User: The target is a putative bacterial acetyltransferase.

Target sequence: MLQITFESPNQPEIIALIADLDAYQLTLYPPEAVYALDVPSLLQPHVKFAVARDAENTIVGCAAVVLYPEYGEVKRMYVKPAVRGLGAAKKLMALLEQAAREAACPVMTLETGPSQPEAIALYQRQGFERCGPFGDYRDDPLSVFMQKRLG

Starting minibinder: GPGEPLSPAEAARAVQALRRILRGGEPSREAYEEAARLARRLLRSPAISPRFRELLERALRRGRGDPAEVYRMLKARFPMLR

The two are predicted to dock like this:
Amino acid sequence: MLQITFESPNQPEIIALIADLDAYQLTLYPPEAVYALDVPSLLQPHVKFAVARDAENTIVGCAAVVLYPEYGEVKRMYVKPAVRGLGAAKKLMALLEQAAREAACPVMTLETGPSQPEAIALYQRQGFERCGPFGDYRDDPLSVFMQKRLG
Amino acid sequence: GPGEPLSPAEAARAVQALRRILRGGEPSREAYEEAARLARRLLRSPAISPRFRELLERALRRGRGDPAEVYRMLKARFPMLR
């Protein structure tokens, strides 16, 4: 019973959730390898921010897509551990893909890391494949780049 | 405070701020100075990689007294900051 909608990232619960994601990533990678998008950047017009809420209206996950003409980059995908296995990440991604299609983006992209094999597997099950760096990214042993063409 | 090691979270925020400056077009004089200041702050972090530390040190040494030169070296030599 999850509701997935676009909402402002400028909420205390979202700020706390993003801080938890950042803290987790910093246990795995040095700071310069964390390509986080901060709250002011998430408020820009070309960014769509999705929120997952449970039946009690509690925020349990989030994700964003940064929309460029050439691709939509997925960022800040995080689901609280307690609700994993309920399909929240898949539902968040579906809403972001809808936004990318409405913006006529031909492909969804993301960057993650080799120390997150479960995230990589999750994205593969959603139709993402490994690719080379995109946009301003460079090859980096601490980065795994993935993409999914939108039909 | 001054002289204290930068926490991993503080370092991540400093990298983000630096990326914003380097991603933009021609920055103001204040932005050049901020980029140099951020580079110096990042050197107080034990969490940054040795390679990134070396690149920051080189930029600050070569661009001593000229924040615009520090900016140019960072933009050219550290593509991961874009």

All structures here are computed models, and the binding outcomes are predictions drawn from them, not measurements.

What does the replacement F52Y, in the binder's third helix, do?

Expert: Predicted affinity stays about the same. Both rings rest against target E32, and the added hydroxyl finds no new partner. The starting design remains the reference, the best design so far, on which each candidate is built and judged.

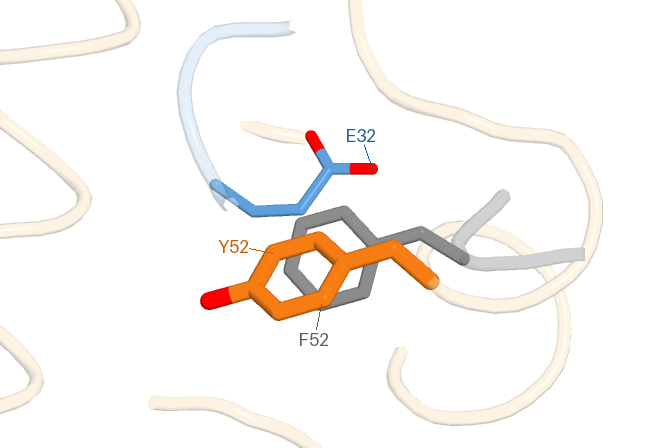
F52Y beside target E32, with the old side chain gray, the new one orange and the target residue blue. Dashes in these pictures mark polar contacts in a single prediction; the text follows the consensus of the predictions, so the two can differ.

User: And F52T?

Expert: It is predicted to be harmless, and the reference stays. Threonine keeps the contact with target E32 and adds a hydrogen bond to it. Binder P79 also reaches that glutamate, and the backbone of binder F78 bonds to target R138, but these additions bring no net gain.

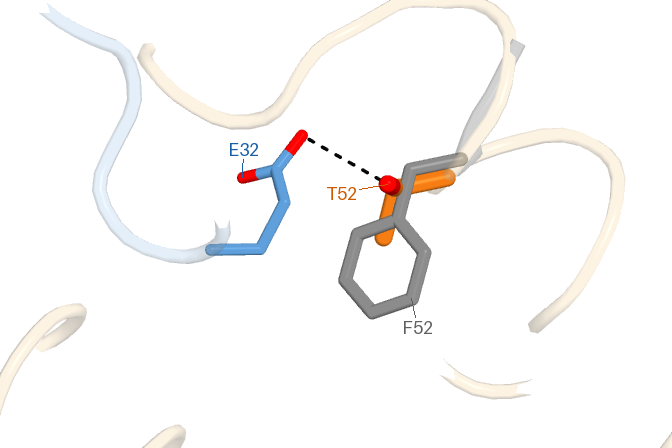
F52T next to target E32.

User: What about A47S, in the binder loop before helix 3?

Expert: This is expected to help, and the candidate becomes the reference. The contacts do not explain why: serine lies against target P31 just as alanine does, while binder Q16 loses its packing against target A36.

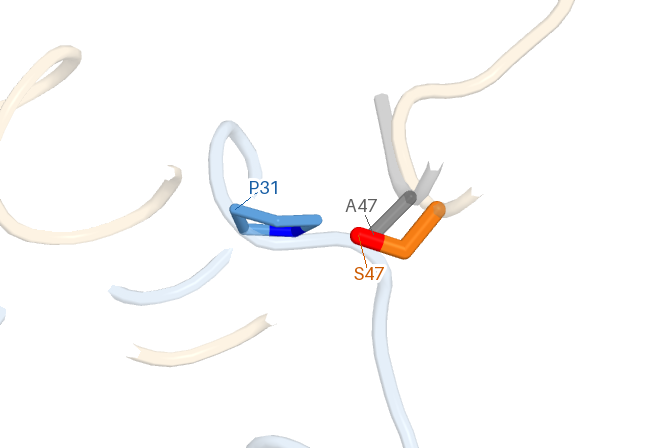
A47S with target P31.

User: How does M80E, in the binder's C-terminal tail, fare?

Expert: Predicted affinity decreases, so M80 stays. The methionine lies against target Y35 and D140, whereas the candidate cannot be placed reliably. A negative charge may be unwelcome beside that ring and aspartate.

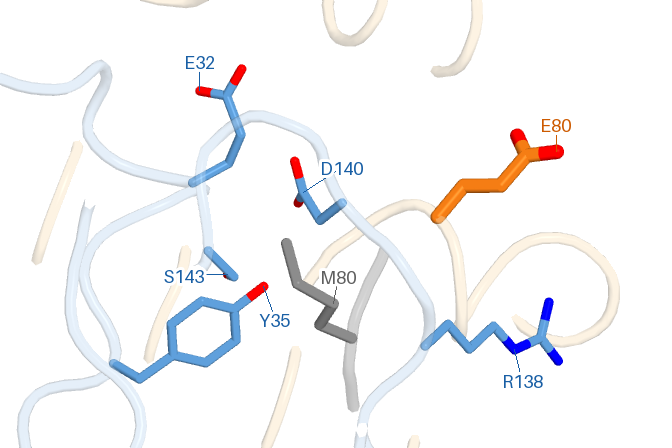
M80E laid onto the reference pose, near target Y35, R138 and D140.

User: Suppose A11G in helix 1, F52Y and the terminal R82P come together?

Expert: The combination is expected to hurt greatly and is dropped. In the reference, binder A11 meets target P31, binder F52 meets target E32, and binder R82 grazes target Y35, D136 and Y137. The candidate has no dependable binding arrangement. Since F52Y is tolerated earlier, glycine loosening the helix or proline constraining the tail are plausible causes, but neither is isolated.

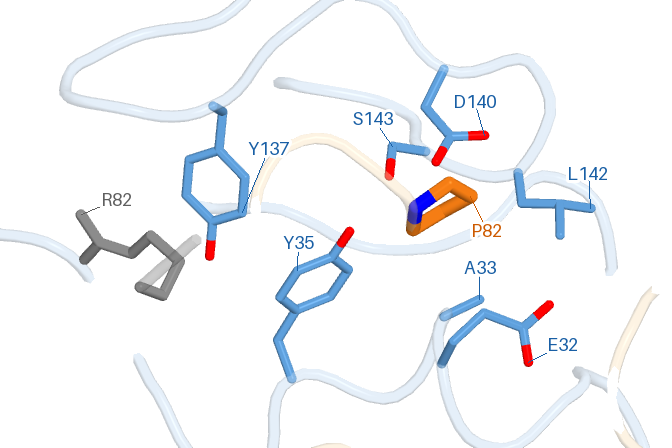
R82P laid onto the reference pose, near target Y35, Y137 and D140.

User: What does L81R do in the tail?

Expert: It leaves predicted affinity essentially unchanged and is not kept. Leucine only brushes target D136. Arginine lies against target Y35 and Y137, hydrogen-bonds to the latter and forms a salt bridge with target E73. It also approaches the positive target K75, and that repulsion may cancel the gains.

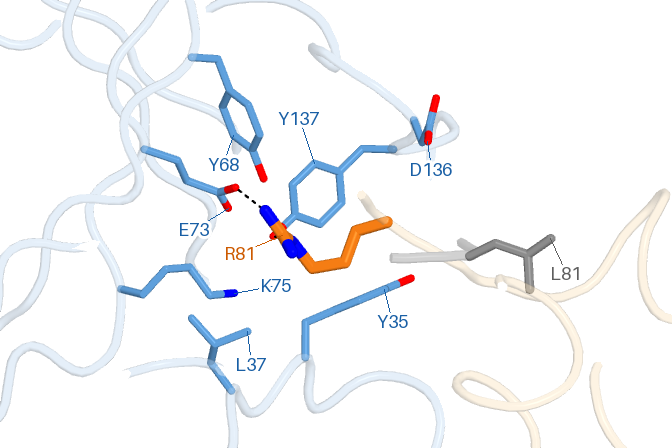
L81R among target Y35, E73, K75 and Y137.

User: And A12L, in the binder's first helix?

Expert: Predicted affinity increases greatly, making this the new reference. Alanine reaches only target L26, while leucine spans target D22, L26 and V34. The larger nonpolar side chain probably fills space that alanine leaves open, shielding the target's leucine and valine from water.

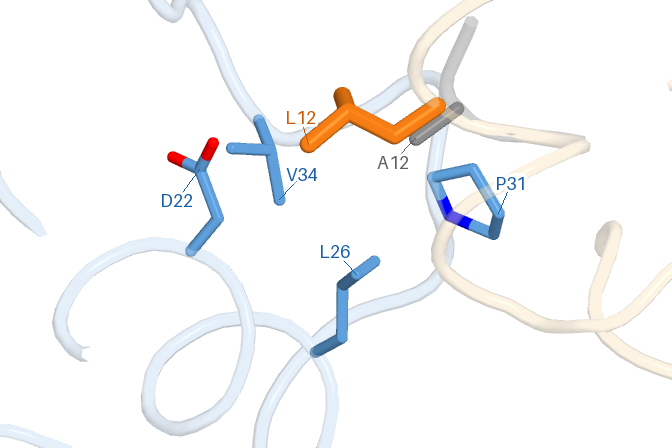
A12L with target D22, L26, P31 and V34.

User: What happens with the loop replacement I48L?

Expert: It is predicted to be harmful, so I48 is retained. Isoleucine sits against target P31, but leucine only skims target P30, P31 and E32. The side chains are equal in size, which suggests that the position of the branch matters.

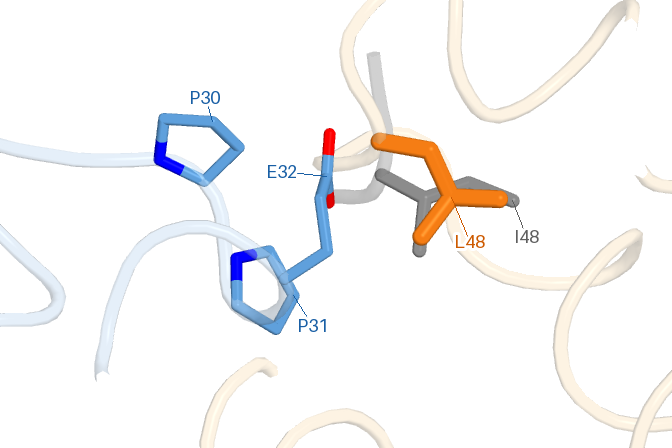
I48L beside target P30, P31 and E32.

User: How about P8A, at the start of helix 1?

Expert: No real change is predicted, and the reference stands. Alanine covers target L26 as proline does, so the ring appears dispensable. A new hydrogen bond from the backbone of binder A76 to target R138 brings no evident advantage.

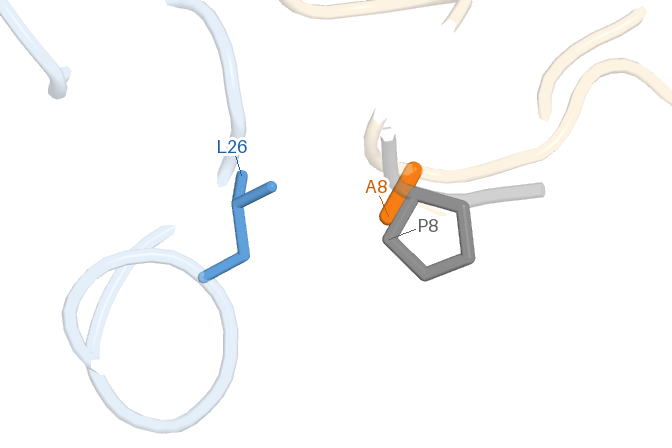
P8A next to target L26.

User: What about L12M and R19T in helix 1, with M80Q in the tail?

Expert: Predicted affinity decreases sharply, and none is carried forward. In the reference, binder L12 contacts target D22, L26 and V34. Binder R19 bonds to the backbone of target E32 and V34 and leans on target Y35, while binder M80 meets target D136 and Y137. The candidate's placement is too uncertain to show which contacts survive, and the loss cannot be assigned to a single replacement.

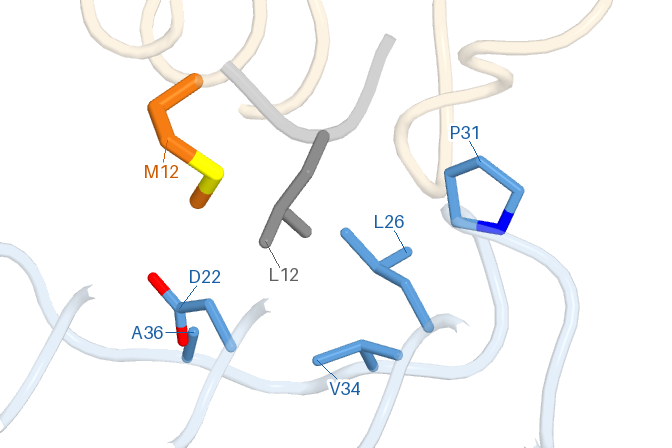
L12M laid onto the reference pose, near target D22, L26 and V34.

User: What if S47A restores the original loop residue?

Expert: The reversal is predicted to be harmless, though the reference keeps S47. Either residue contacts target P31. Serine's earlier advantage seems to depend on context, perhaps mattering less once binder L12 is present.

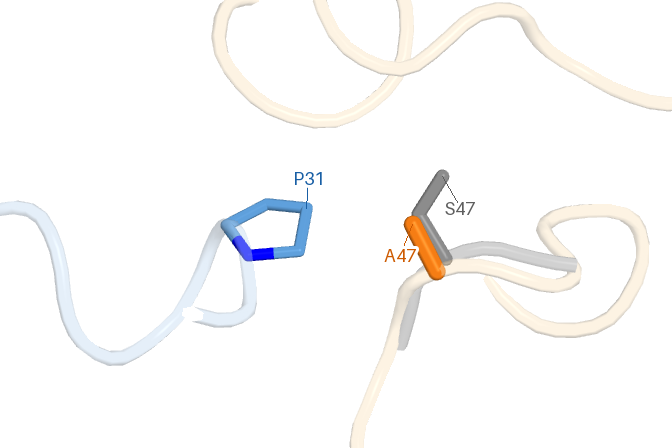
S47A with target P31.

User: And a candidate combining P8A and L22F in helix 1 with L81R?

Expert: Together they are predicted to be helpful, and all enter the reference. Binder A8 keeps the contact with target L26, and binder position 22 has no lasting target contact before or after. Binder R81, unlike the leucine it replaces, rests against target Y68, pairs with the charge of target E70 and hydrogen-bonds to target Y71. The backbone of binder A76 also bonds to target R138, and binder P79 meets target Y35.

A better anchored tail could explain the gain. However, P8A and L81R are each neutral in earlier candidates and L22F never appears alone, so none can take the credit.

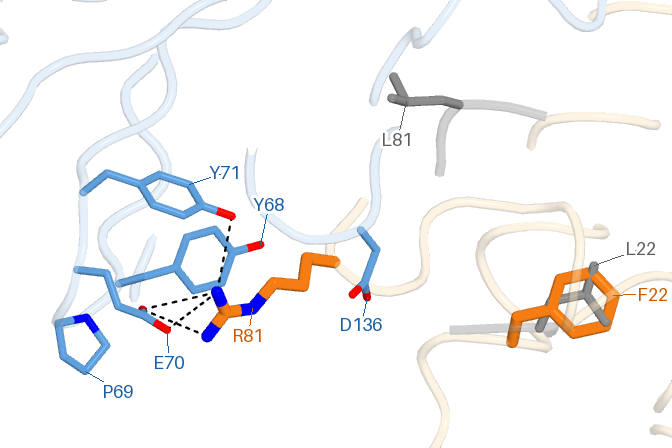
L81R and L22F, with the old binder laid onto the new pose and target Y68, E70 and Y71 shown.

User: What follows from V15N in helix 1, I48W in the loop and R82M at the terminus?

Expert: This set is predicted to be very harmful and is discarded. In the reference, binder V15 lies against target P31 and E32, binder I48 shares that proline, and binder R82 lightly touches target Y68. The candidate yields no trustworthy pose. A polar asparagine and a bulky tryptophan might spoil the fit around target P31, though the individual effects are unresolved.

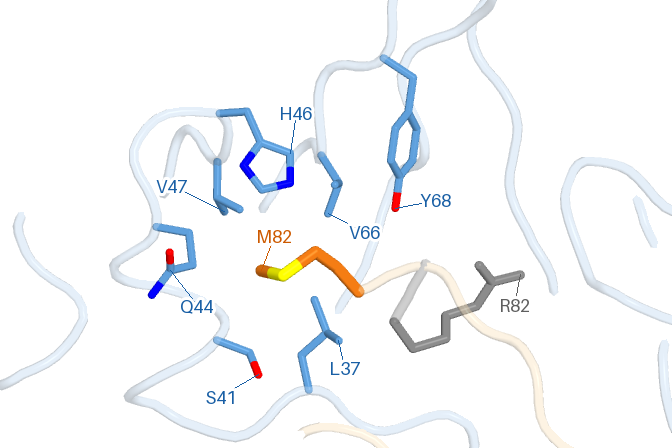
R82M with target L37, H46, V66 and Y68.

User: And I48V by itself?

Expert: Predicted affinity holds about level, and I48 stays. Valine trades isoleucine's firmer contact with target P31 for glancing ones with target P30, P31 and E32. Leucine shows that same pattern yet is expected to hurt, so contacts do not explain the difference. Branching close to the backbone, shared by valine and isoleucine, may suit this loop.

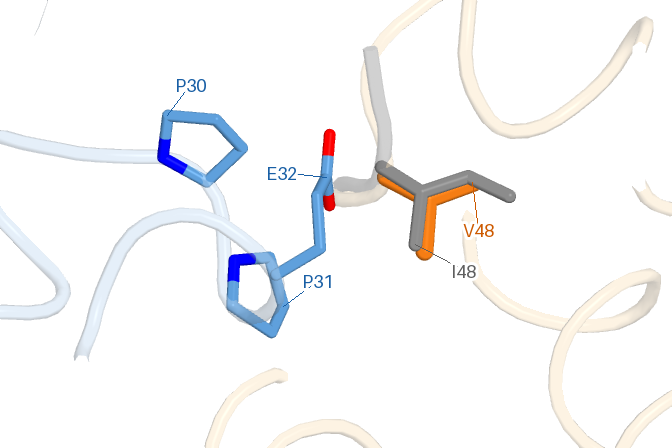
I48V beside target P30, P31 and E32.

User: How do L12W and R23S in helix 1 fare with P79Q in the tail?

Expert: They are expected to hurt badly, so the reference is unchanged. Binder W12 keeps leucine's contacts with target D22, L26, V34 and A36, adding target P31 and a hydrogen bond to the V34 backbone. Binder Q79 gives up proline's contact with target Y137 but touches and hydrogen-bonds to target Y35 and R138.

Meanwhile, R23S removes a hydrogen bond to target S41, binder Q16 loses its bond to target A36, and binder A8 and R81 leave target L26 and Y68, respectively. Tryptophan may wedge its neighbors away, but the other replacements could also be responsible.

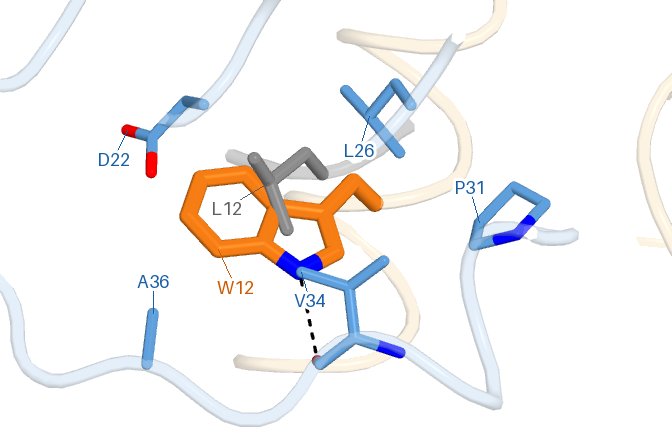
L12W among target D22, L26, P31, V34 and A36.

User: What does R19L do in helix 1?

Expert: It is predicted to be harmless, but is not adopted. Arginine's bonds to the backbone of target E32 and V34 vanish, along with its contact with target Y35, and leucine finds no consistent partner. Binder F78 now meets target E32 and the backbone of binder R82 bonds to target H46, which may compensate.

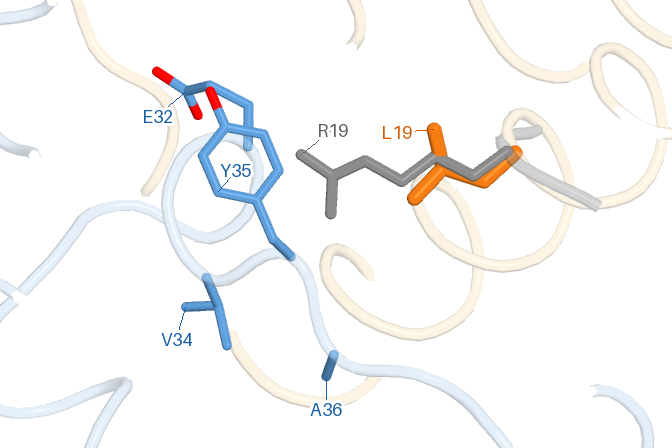
R19L near target E32, V34 and Y35.

User: And its neighbor, R20D?

Expert: Predicted affinity decreases, so R20 remains. The salt bridge to target D38 is lost, and aspartate, presumably repelled by the like charge, makes no stable contact. The binder also shifts: its P79 moves from target Y35 to E32, and its R81 leaves target Y68 and E70 for target Y35, close to the positive target K75.

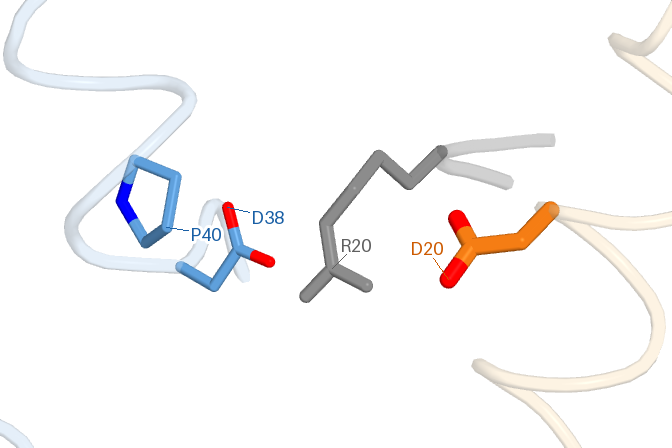
R20D with target D38 and P40.

User: What about R81E in the tail?

Expert: This charge reversal is expected to help, and the candidate becomes the reference. Where arginine engages target Y68, E70 and Y71, glutamate lies against target Y35 and Y137, forms a salt bridge with target K75 and bonds backbone to backbone with target D136. Binder M80 gains a similar backbone bond with target Y137, binder P79 reaches target E32, and binder R82 settles against target Y68. The negative charge probably lets the tail use a site where arginine faces repulsion from the lysine.

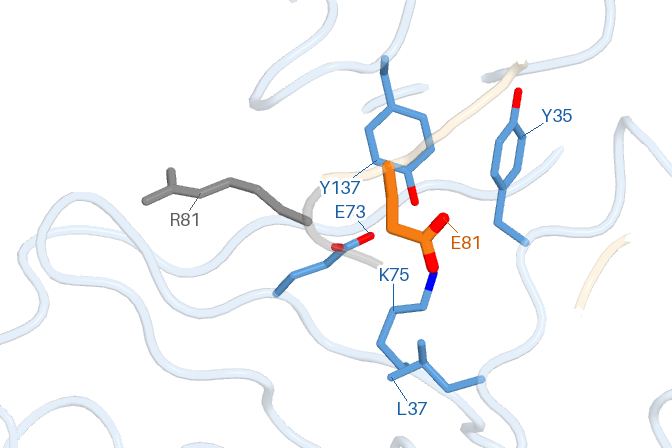
R81E, with the old binder laid onto the new pose, near target Y35, K75 and Y137.

User: Which design is best overall?

Expert: It is this last reference, carrying P8A, A12L, L22F, A47S and L81E relative to the start. Its predicted affinity is far higher, and its interface is modeled with confidence.

Final sequence: GPGEPLSAAEALRAVQALRRIFRGGEPSREAYEEAARLARRLLRSPSISPRFRELLERALRRGRGDPAEVYRMLKARFPMER

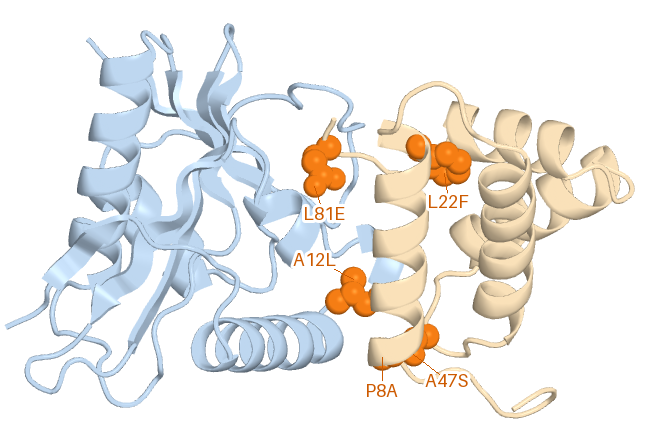
The final complex, with the target pale blue, the binder pale orange and side chains that differ from the start as orange spheres.

User: What does this target want from a binder?

Expert: The predictions favor a first helix with leucine at position 12, against target D22, L26, V34 and A36, and arginine at 20, facing target D38. Around target P31 and E32, they favor keeping compact nonpolar residues at binder 11 and 15, although neither is changed alone, and isoleucine or valine at 48. Binder S49 also hydrogen-bonds to target E32 but is never varied. In the tail, they favor glutamate at 81, paired with target K75, while binder R82 forms a salt bridge with target E70. Binder positions 8, 19 and 52 tolerate the single replacements tried, and serine at 47 is expected to help only in some contexts.

On the binder, the predictions argue against aspartate at 20, glutamate at 80 and leucine at 48. Glycine at 11, asparagine at 15, methionine at 12 and tryptophan at 12 or 48 also deserve caution, though they appear only in combinations expected to hurt.